The target is a DUF309 domain-containing protein.

Target sequence: MSWVSHHSQSEHYANLAEEALREQNNARAIELYRLAAEAEILALEALEPTKTRTIGITAVSAASLLYKAQEFRSSEQLAYQWLITDLLPAFAIRQLQELLQVIWSSRELVQKRA

Starting minibinder sequence: MSLREALEFVIKEIEGGPYASFYNEERGRGIEDLAEFVEEILELASPEPPPPLEEILKILKSVSPNASAAEVAAALRRRLEAR

A model of the two together, with the target as the first chain:
């Protein structure tokens, strides 16, 4: 299955998730973001190392979708997984680092409320 | 992949995704990175036969290096509408 096919499926689920949010159906949105993330990870796995710009965009997207799905551990793990490679362009490194800071802040806030 | 299909695909990807934000933040290198991204996704969409890269890349190289993602998409749309 190609990057195009998996990425298109991810966009479809993400659009449905945004629609569910507009309808205030948060549980459905979270489920749809989870499906979007799953598809985007498959898209990422389909990429050869030579597609560096696409790898960067797809990795940031996959980690962001996991965050929106409230899969914070999985989002963090995916971000670390890619940050330790030599495959990412600079913009993707910056975006993943920013996402990690957001995840850490969210985890800290939840722990303080518990 | 026809030129029309390639233009529609590229416009969708640069308008609808997070790349527009990344592109605008990489001032001075933005159009070069966008051109590389466009070449990559067109090759992924149409590895055989090869995609119609020459005409699309020419358009990308003709816009200002400081053009926004929306201005790049508009340039691509002008070519799309000319056919």
């Amino acid at each position: 299955m190609s990057w195009v096919s998996h990425h298109s499926q991810s966009e479809h689920y993400a659009n449905l998730a945004e629609e569910a949010l507009r309808e205030q159906n948060n549980a459905r949105a979270i489920e749809l973001y989870r499906l979007a993330a799953e598809a985007e990870i498959l898209a990422l796995e389909a990429l050869e190392p030579t597609k560096t710009r696409t790898i960067g965009i797809t990795a940031v997207s996959a980690a962001s979708l996991l965050y929106k799905a409230q899969e914070f551990r999985s989002s963090e793990q995916l971000a670390y997984q890619w940050l330790i490679t030599d495959l990412l362009p600079a913009f993707a490194i910056r975006q993943l680092q920013e996402l990690l800071q957001v995840i850490w802040s969210s985890r800290e806030l939840v722990q303080k409320r518990a | 992949m026809s030129l029309r299909e390639a233009l529609e695909f590229v416009i969708k990807e640069i308008e609808g995704g997070p790349y527009a934000s990344f592109y605008n933040e990489e001032r001075g290198r933005g159009i070069e990175d966008l051109a590389e991204f466009v070449e990559e996704i067109l090759e992924l969409a149409s590895p055989e036969p090869p995609p119609p890269l020459e005409e699309i890349l020419k358009i990308l190289k003709s816009v200002s290096p400081n053009a926004s993602a929306a201005e790049v998409a508009a340039a691509l749309r002008r070519r799309l509408e000319a056919r």

Every structure and change in binding described here is computed by a model, not measured.

## Mutant 1

The binder's L44, on helix 3, rests against target W3, L47 and K51. Is L to Y at position 44 a help, a hindrance, or neither for binding?

Prediction: A large hindrance. The model finds no reliable placement for the mutant. Tyrosine's bulky ring and polar hydroxyl probably fit poorly in this largely nonpolar patch. The starting design remains the running best.

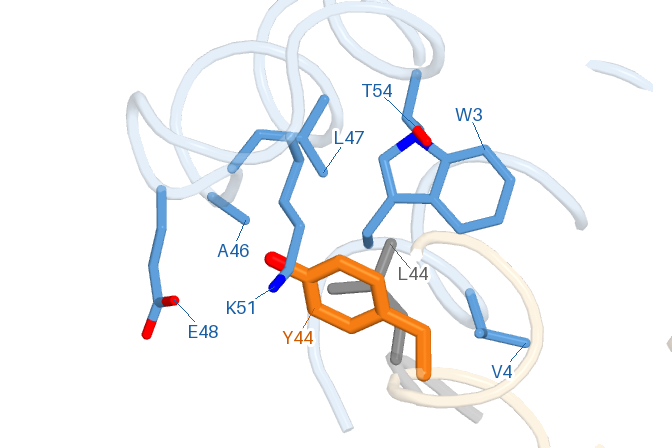
L to Y at position 44, with the old side chain gray, the new one orange, and target residues, including W3, L47 and K51, blue. Here and below, any dashes link polar atoms that lie close in one sampled model; a bond that most other predictions lack is treated as absent in the text.

## Mutant 2

This mutant combines R to D at position 29, E to P at position 40 and L to F at position 44. Binder R29 lies near the similarly charged target R53, and L44 touches target W3, L47 and K51. Binder E40 leans on target K51 and R53 and hydrogen-bonds to the backbone of T52, R53 and T54 and to the T54 side chain. Should we expect a gain in binding?

Prediction: No, a large loss, with no dependable bound structure. Proline cannot make glutamate's hydrogen bonds and may distort helix 3, though the three replacements cannot be judged separately.

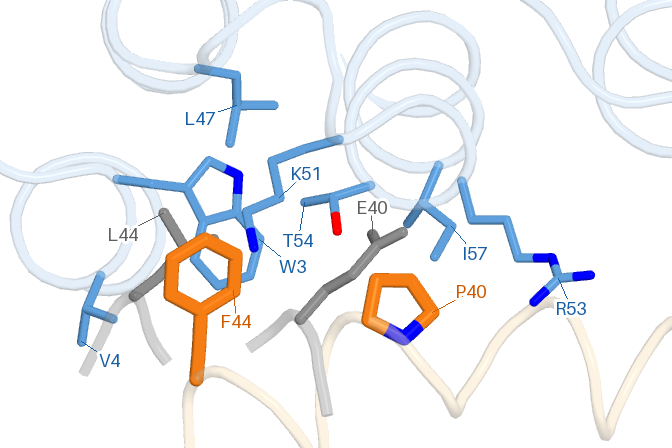
E to P at position 40 and L to F at position 44, near target W3, L47, K51, R53 and T54.

## Mutant 3

Binder E40 hydrogen-bonds to the target backbone from T52 to T54. If we change E to Q at position 40, do we lose affinity?

Prediction: Yes, modelled affinity falls. Q40 still touches target K51 and R53 and bonds to T54, but loses the backbone bonds to T52 and R53. Elsewhere, binder F9 gains target W3 and H7, while binder F37 loses target T54. Target T52 begins a helix, whose exposed backbone NH groups probably favor a negative carboxylate over a neutral amide.

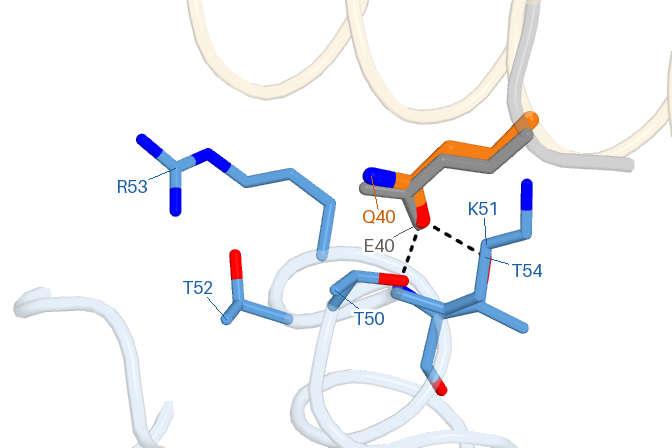
E to Q at position 40, beside target K51, T52, R53 and T54.

## Mutant 4

Binder F37, on helix 3, lies against target R53, T54 and I57. Would a mutant with F to E at position 37 beat the running best?

Prediction: Probably not; it is expected to fall far short. No convincing complex emerges. Although target R53 is positive, the likely cost is losing a broad nonpolar surface and burying a charge beside target I57.

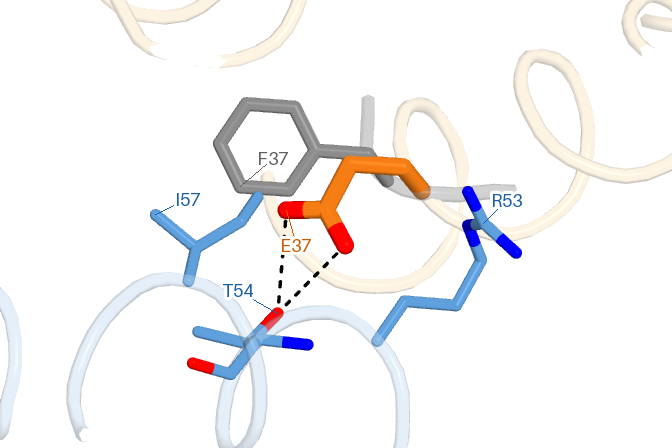
F to E at position 37, with target R53, T54 and I57.

## Mutant 5

Binder E36, on helix 3, touches target R53 and forms a salt bridge with it. How does E to Q at position 36 alter the interaction?

Prediction: The computed interaction is enhanced. Q36 stays against target R53 without the salt bridge, and binder D33 gains contact with target F91. The bridge seems dispensable, perhaps because D33 also pairs with that arginine, but the contacts do not clearly explain the gain. The replacement is carried forward.

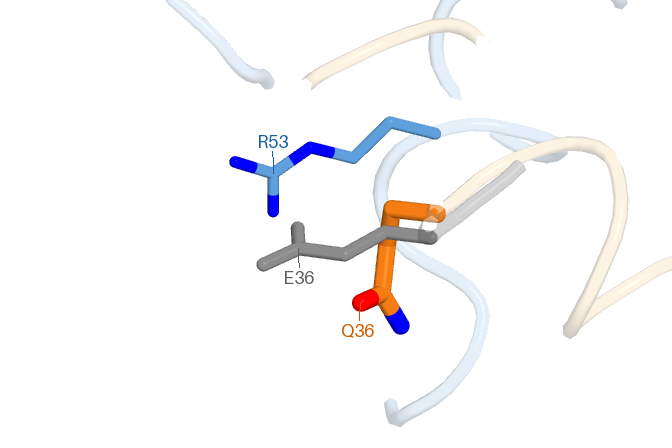
E to Q at position 36, beside target R53.

## Mutant 6

Binder P18, on helix 2, touches target S61. With P to V at position 18, how does the mutant bind compared with the running best?

Prediction: It binds more tightly in the model. V18 meets target I57, binder F9 gains target W3, and binder I41 gains target T54. Binder K12 loses its salt bridge to target E11, and binder Y19 leaves target I57. Valine plausibly suits the nonpolar isoleucine, and removing proline may let the helix settle differently. The running best now carries V18 and Q36.

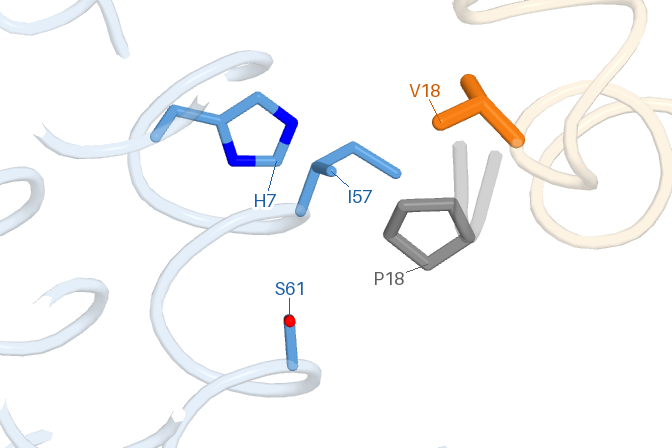
P to V at position 18, with target H7, I57 and S61.

## Mutant 7

Binder I41, on helix 3, sits against target W3 and T54. What is your verdict on I to Y at position 41: help, hindrance, or neither?

Prediction: A hindrance. Y41 keeps target W3 but loses T54, and binder F9 comes away from target W3 and V4. The larger ring may prop this part of the interface open, so I41 stays.

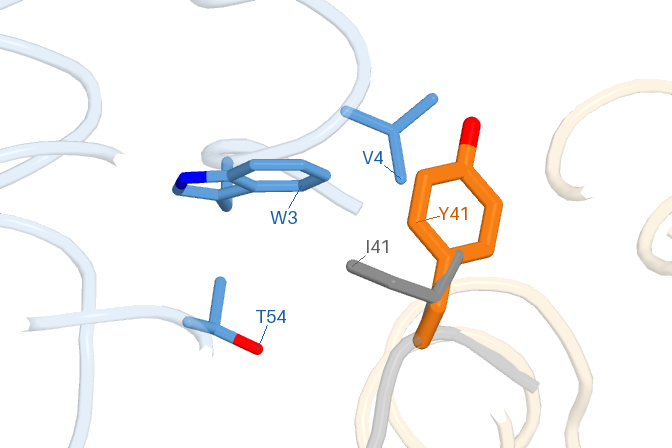
I to Y at position 41, near target W3, V4 and T54.

## Mutant 8

Binder R78, on helix 5, makes no lasting contact with the target. Should R to K at position 78 count as a gain-of-binding replacement?

Prediction: No, computed binding is about the same. K78 is likewise off the interface and keeps the positive charge, which probably explains the indifference. The replacement is not kept.

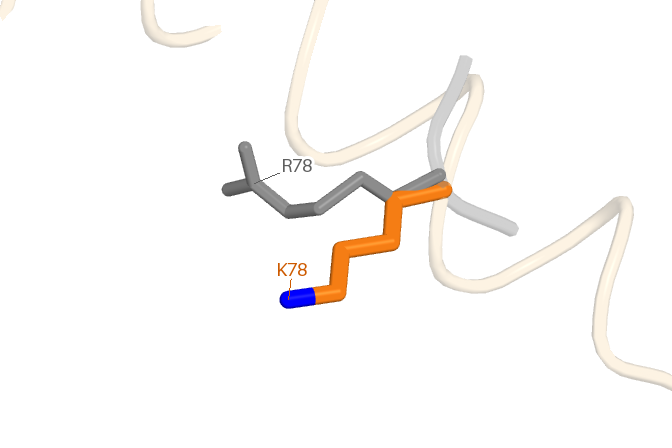
R to K at position 78, with no target residue close enough to draw.

## Mutant 9

Binder A20 belongs to helix 2 but has no consistent partner on the target. If we change A to K at position 20, do we lose affinity?

Prediction: No, expected affinity is roughly kept. K20 finds no partner either, suggesting that even an interface helix has tolerant positions. The running best is unchanged.

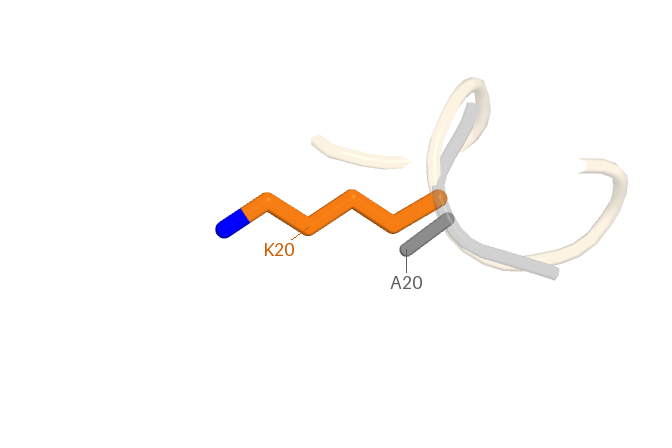
A to K at position 20, with no target residue near enough to show.

## Mutant 10

Binder E40 lies against target K51 and R53 while bonding to the start of the helix at T52. Were E to W at position 40 built, would it beat the running best?

Prediction: Probably not; it falls far behind in the model, which cannot place it with confidence. Tryptophan is bulky and has no side-chain oxygen to accept hydrogen bonds, so it presumably cannot cap the target helix.

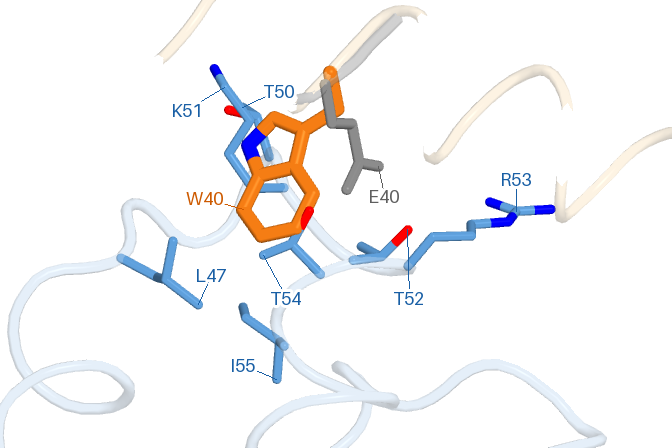
E to W at position 40, laid onto the earlier design's pose, near target K51, T52, R53 and T54.

## Mutant 11

Binder E40 bonds to the hydroxyl of target T54 as well as the nearby backbone. What does E to Y at position 40 do to the interaction?

Prediction: The modelled interaction is greatly diminished, and the bound arrangement is uncertain. Tyrosine can hydrogen-bond, but a neutral hydroxyl on a long, rigid ring is probably a poor substitute for a carboxylate.

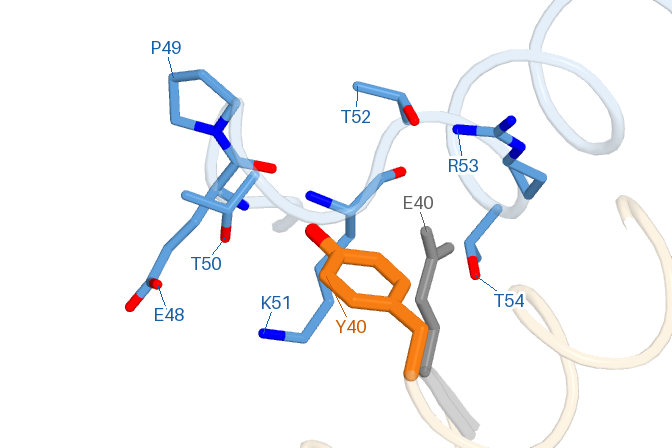
E to Y at position 40, overlaid on the earlier design's pose, beside target K51, T52, R53 and T54.

## Mutant 12

Binder L44 nestles among target W3, L47 and K51. How does a mutant with L to K at position 44 compare with the running best?

Prediction: It is expected to bind far more weakly, and no trustworthy complex appears. Lysine would bring a positive charge into a greasy patch next to target K51. Taken with the tyrosine result, this suggests a preference for a compact, nonpolar side chain.

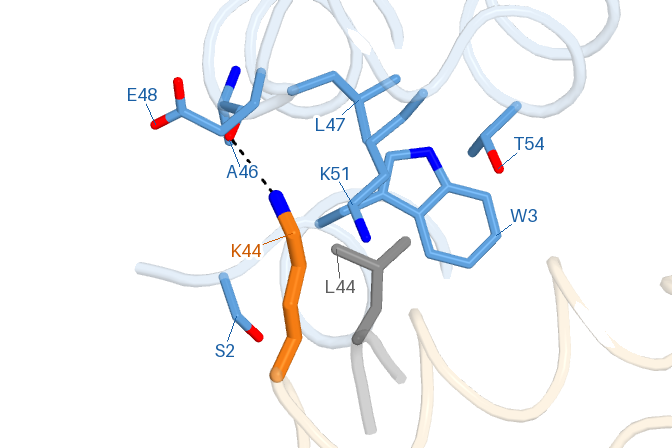
L to K at position 44, among target W3, L47, K51 and T54.

## Mutant 13

Binder I11, I31 and R78, on helices 1, 3 and 5, make no regular target contact. Are I to A at position 11, I to V at position 31 and R to K at position 78 together a help, a hindrance, or neither?

Prediction: Neither, really. The new residues do not engage the target either, probably explaining the similar result, and none is kept. Trimming nonpolar side chains could still affect folding stability, which is a separate matter.

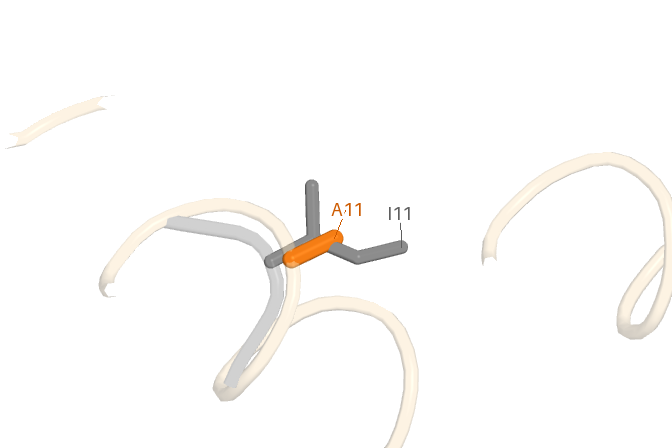
I to A at position 11, with no target residue close enough to appear.

## Mutant 14

Binder E40 reaches the backbone of target T52, R53 and T54. Should E to N at position 40 be considered a gain for binding?

Prediction: No, computed binding drops sharply, leaving no secure placement. Asparagine is neutral like glutamine but shorter, and its greater loss suggests that reach matters alongside charge.

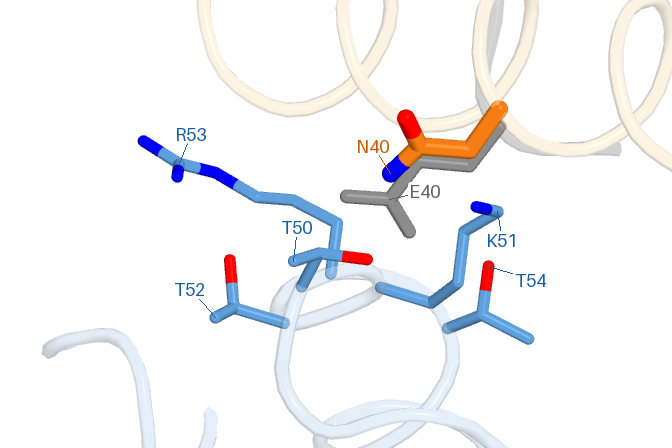
E to N at position 40, laid onto the earlier design's pose, with target K51, T52, R53 and T54.

## Mutant 15

This mutant has F to V at position 9, D to E at position 33 and E to G at position 40. Binder F9, on helix 1, touches target W3 and V4. On helix 3, binder D33 touches target F91 and salt-bridges to R53, while binder E40 caps the target helix at T52. Do we lose affinity?

Prediction: Yes, modelled affinity falls, and the binder sits differently. V9 only grazes target V4, E33 has no stable contact, and G40 bonds through its backbone to target T54. Losing the carboxylate at position 40 plausibly contributes, but the combined replacements and shifted pose prevent assigning blame.

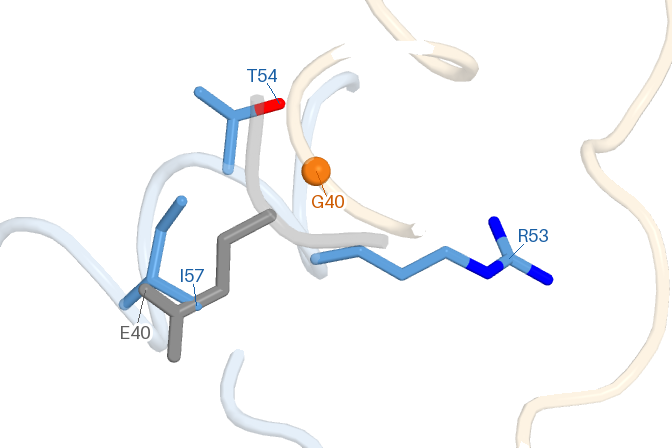
E to G at position 40, with the old binder laid onto the new pose, near target R53, T54 and I57.

## Mutant 16

In the running best, binder Q36 touches and hydrogen-bonds to target R53. Would Q to E at position 36 come out ahead?

Prediction: Probably not; the two are about even. E36 touches target R53 with no hydrogen bond or salt bridge. Undoing the earlier replacement costs little with V18 present, so glutamine's advantage may depend on context. Q36 stays.

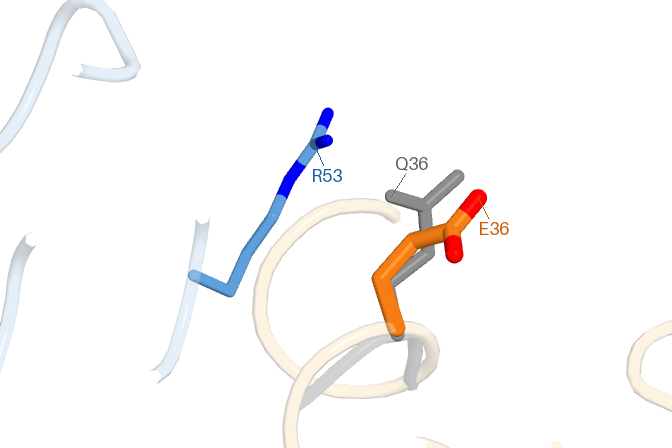
Q to E at position 36, next to target R53.

## Mutant 17

Binder F9 touches target W3 and V4, binder E43 on helix 3 salt-bridges to target K51, and binder E81 on helix 5 has no steady partner. How do F to L at position 9, E to S at position 43 and E to G at position 81 alter the interaction?

Prediction: The computed interaction is enhanced, and all three are kept. L9 retains target V4, S43 just brushes target K51, and G81 stays clear. Binder K12 regains its salt bridge to target E11, binder E13 settles against target H7, and binder L44 reaches target T54. The smaller side chains may allow a closer fit, but no single replacement can take the credit.

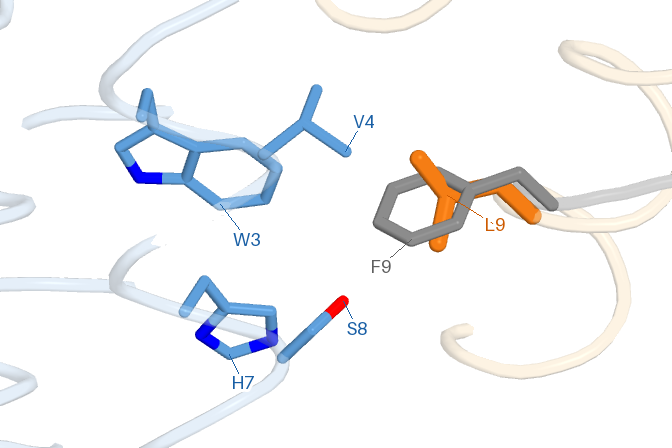
F to L at position 9, with target W3, V4, H7 and S8.

## What the predictions favor

The overall best carries L9, V18, Q36, S43 and G81 and is predicted to bind far better than the starting design.

Final sequence: MSLREALELVIKEIEGGVYASFYNEERGRGIEDLAQFVEEILSLASPEPPPPLEEILKILKSVSPNASAAEVAAALRRRLGAR

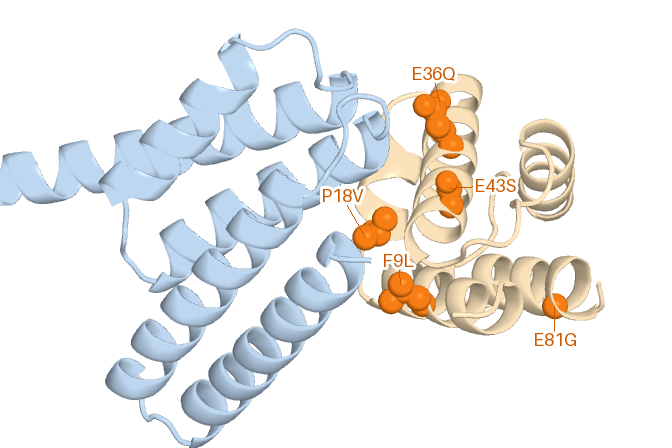
The whole final complex, with the target pale blue, the binder pale orange, and side chains that differ from the start as orange spheres.

The predictions favor an interface built around binder helix 3. Position 40 wants glutamate, whose charge and reach appear to suit the target backbone from T52 to T54. Around it belong nonpolar side chains: binder F37 against target R53, T54 and I57, binder I41 against target W3 and T54, and binder L44 against target W3, L47 and K51. Binder D33 supplies a salt bridge to target R53, while position 36 can be neutral.

On the neighboring helices, the model favors valine over proline at position 18, where it joins binder F22 against target I57. It also accepts leucine at position 9 against target V4 and the loss of the salt bridge at position 43, at least in combination. Replacements tried away from the interface show little effect on their own.

The predictions argue against charge at positions 37 and 44, tyrosine at positions 41 and 44, and trading the glutamate at position 40 for an amide or an aromatic ring.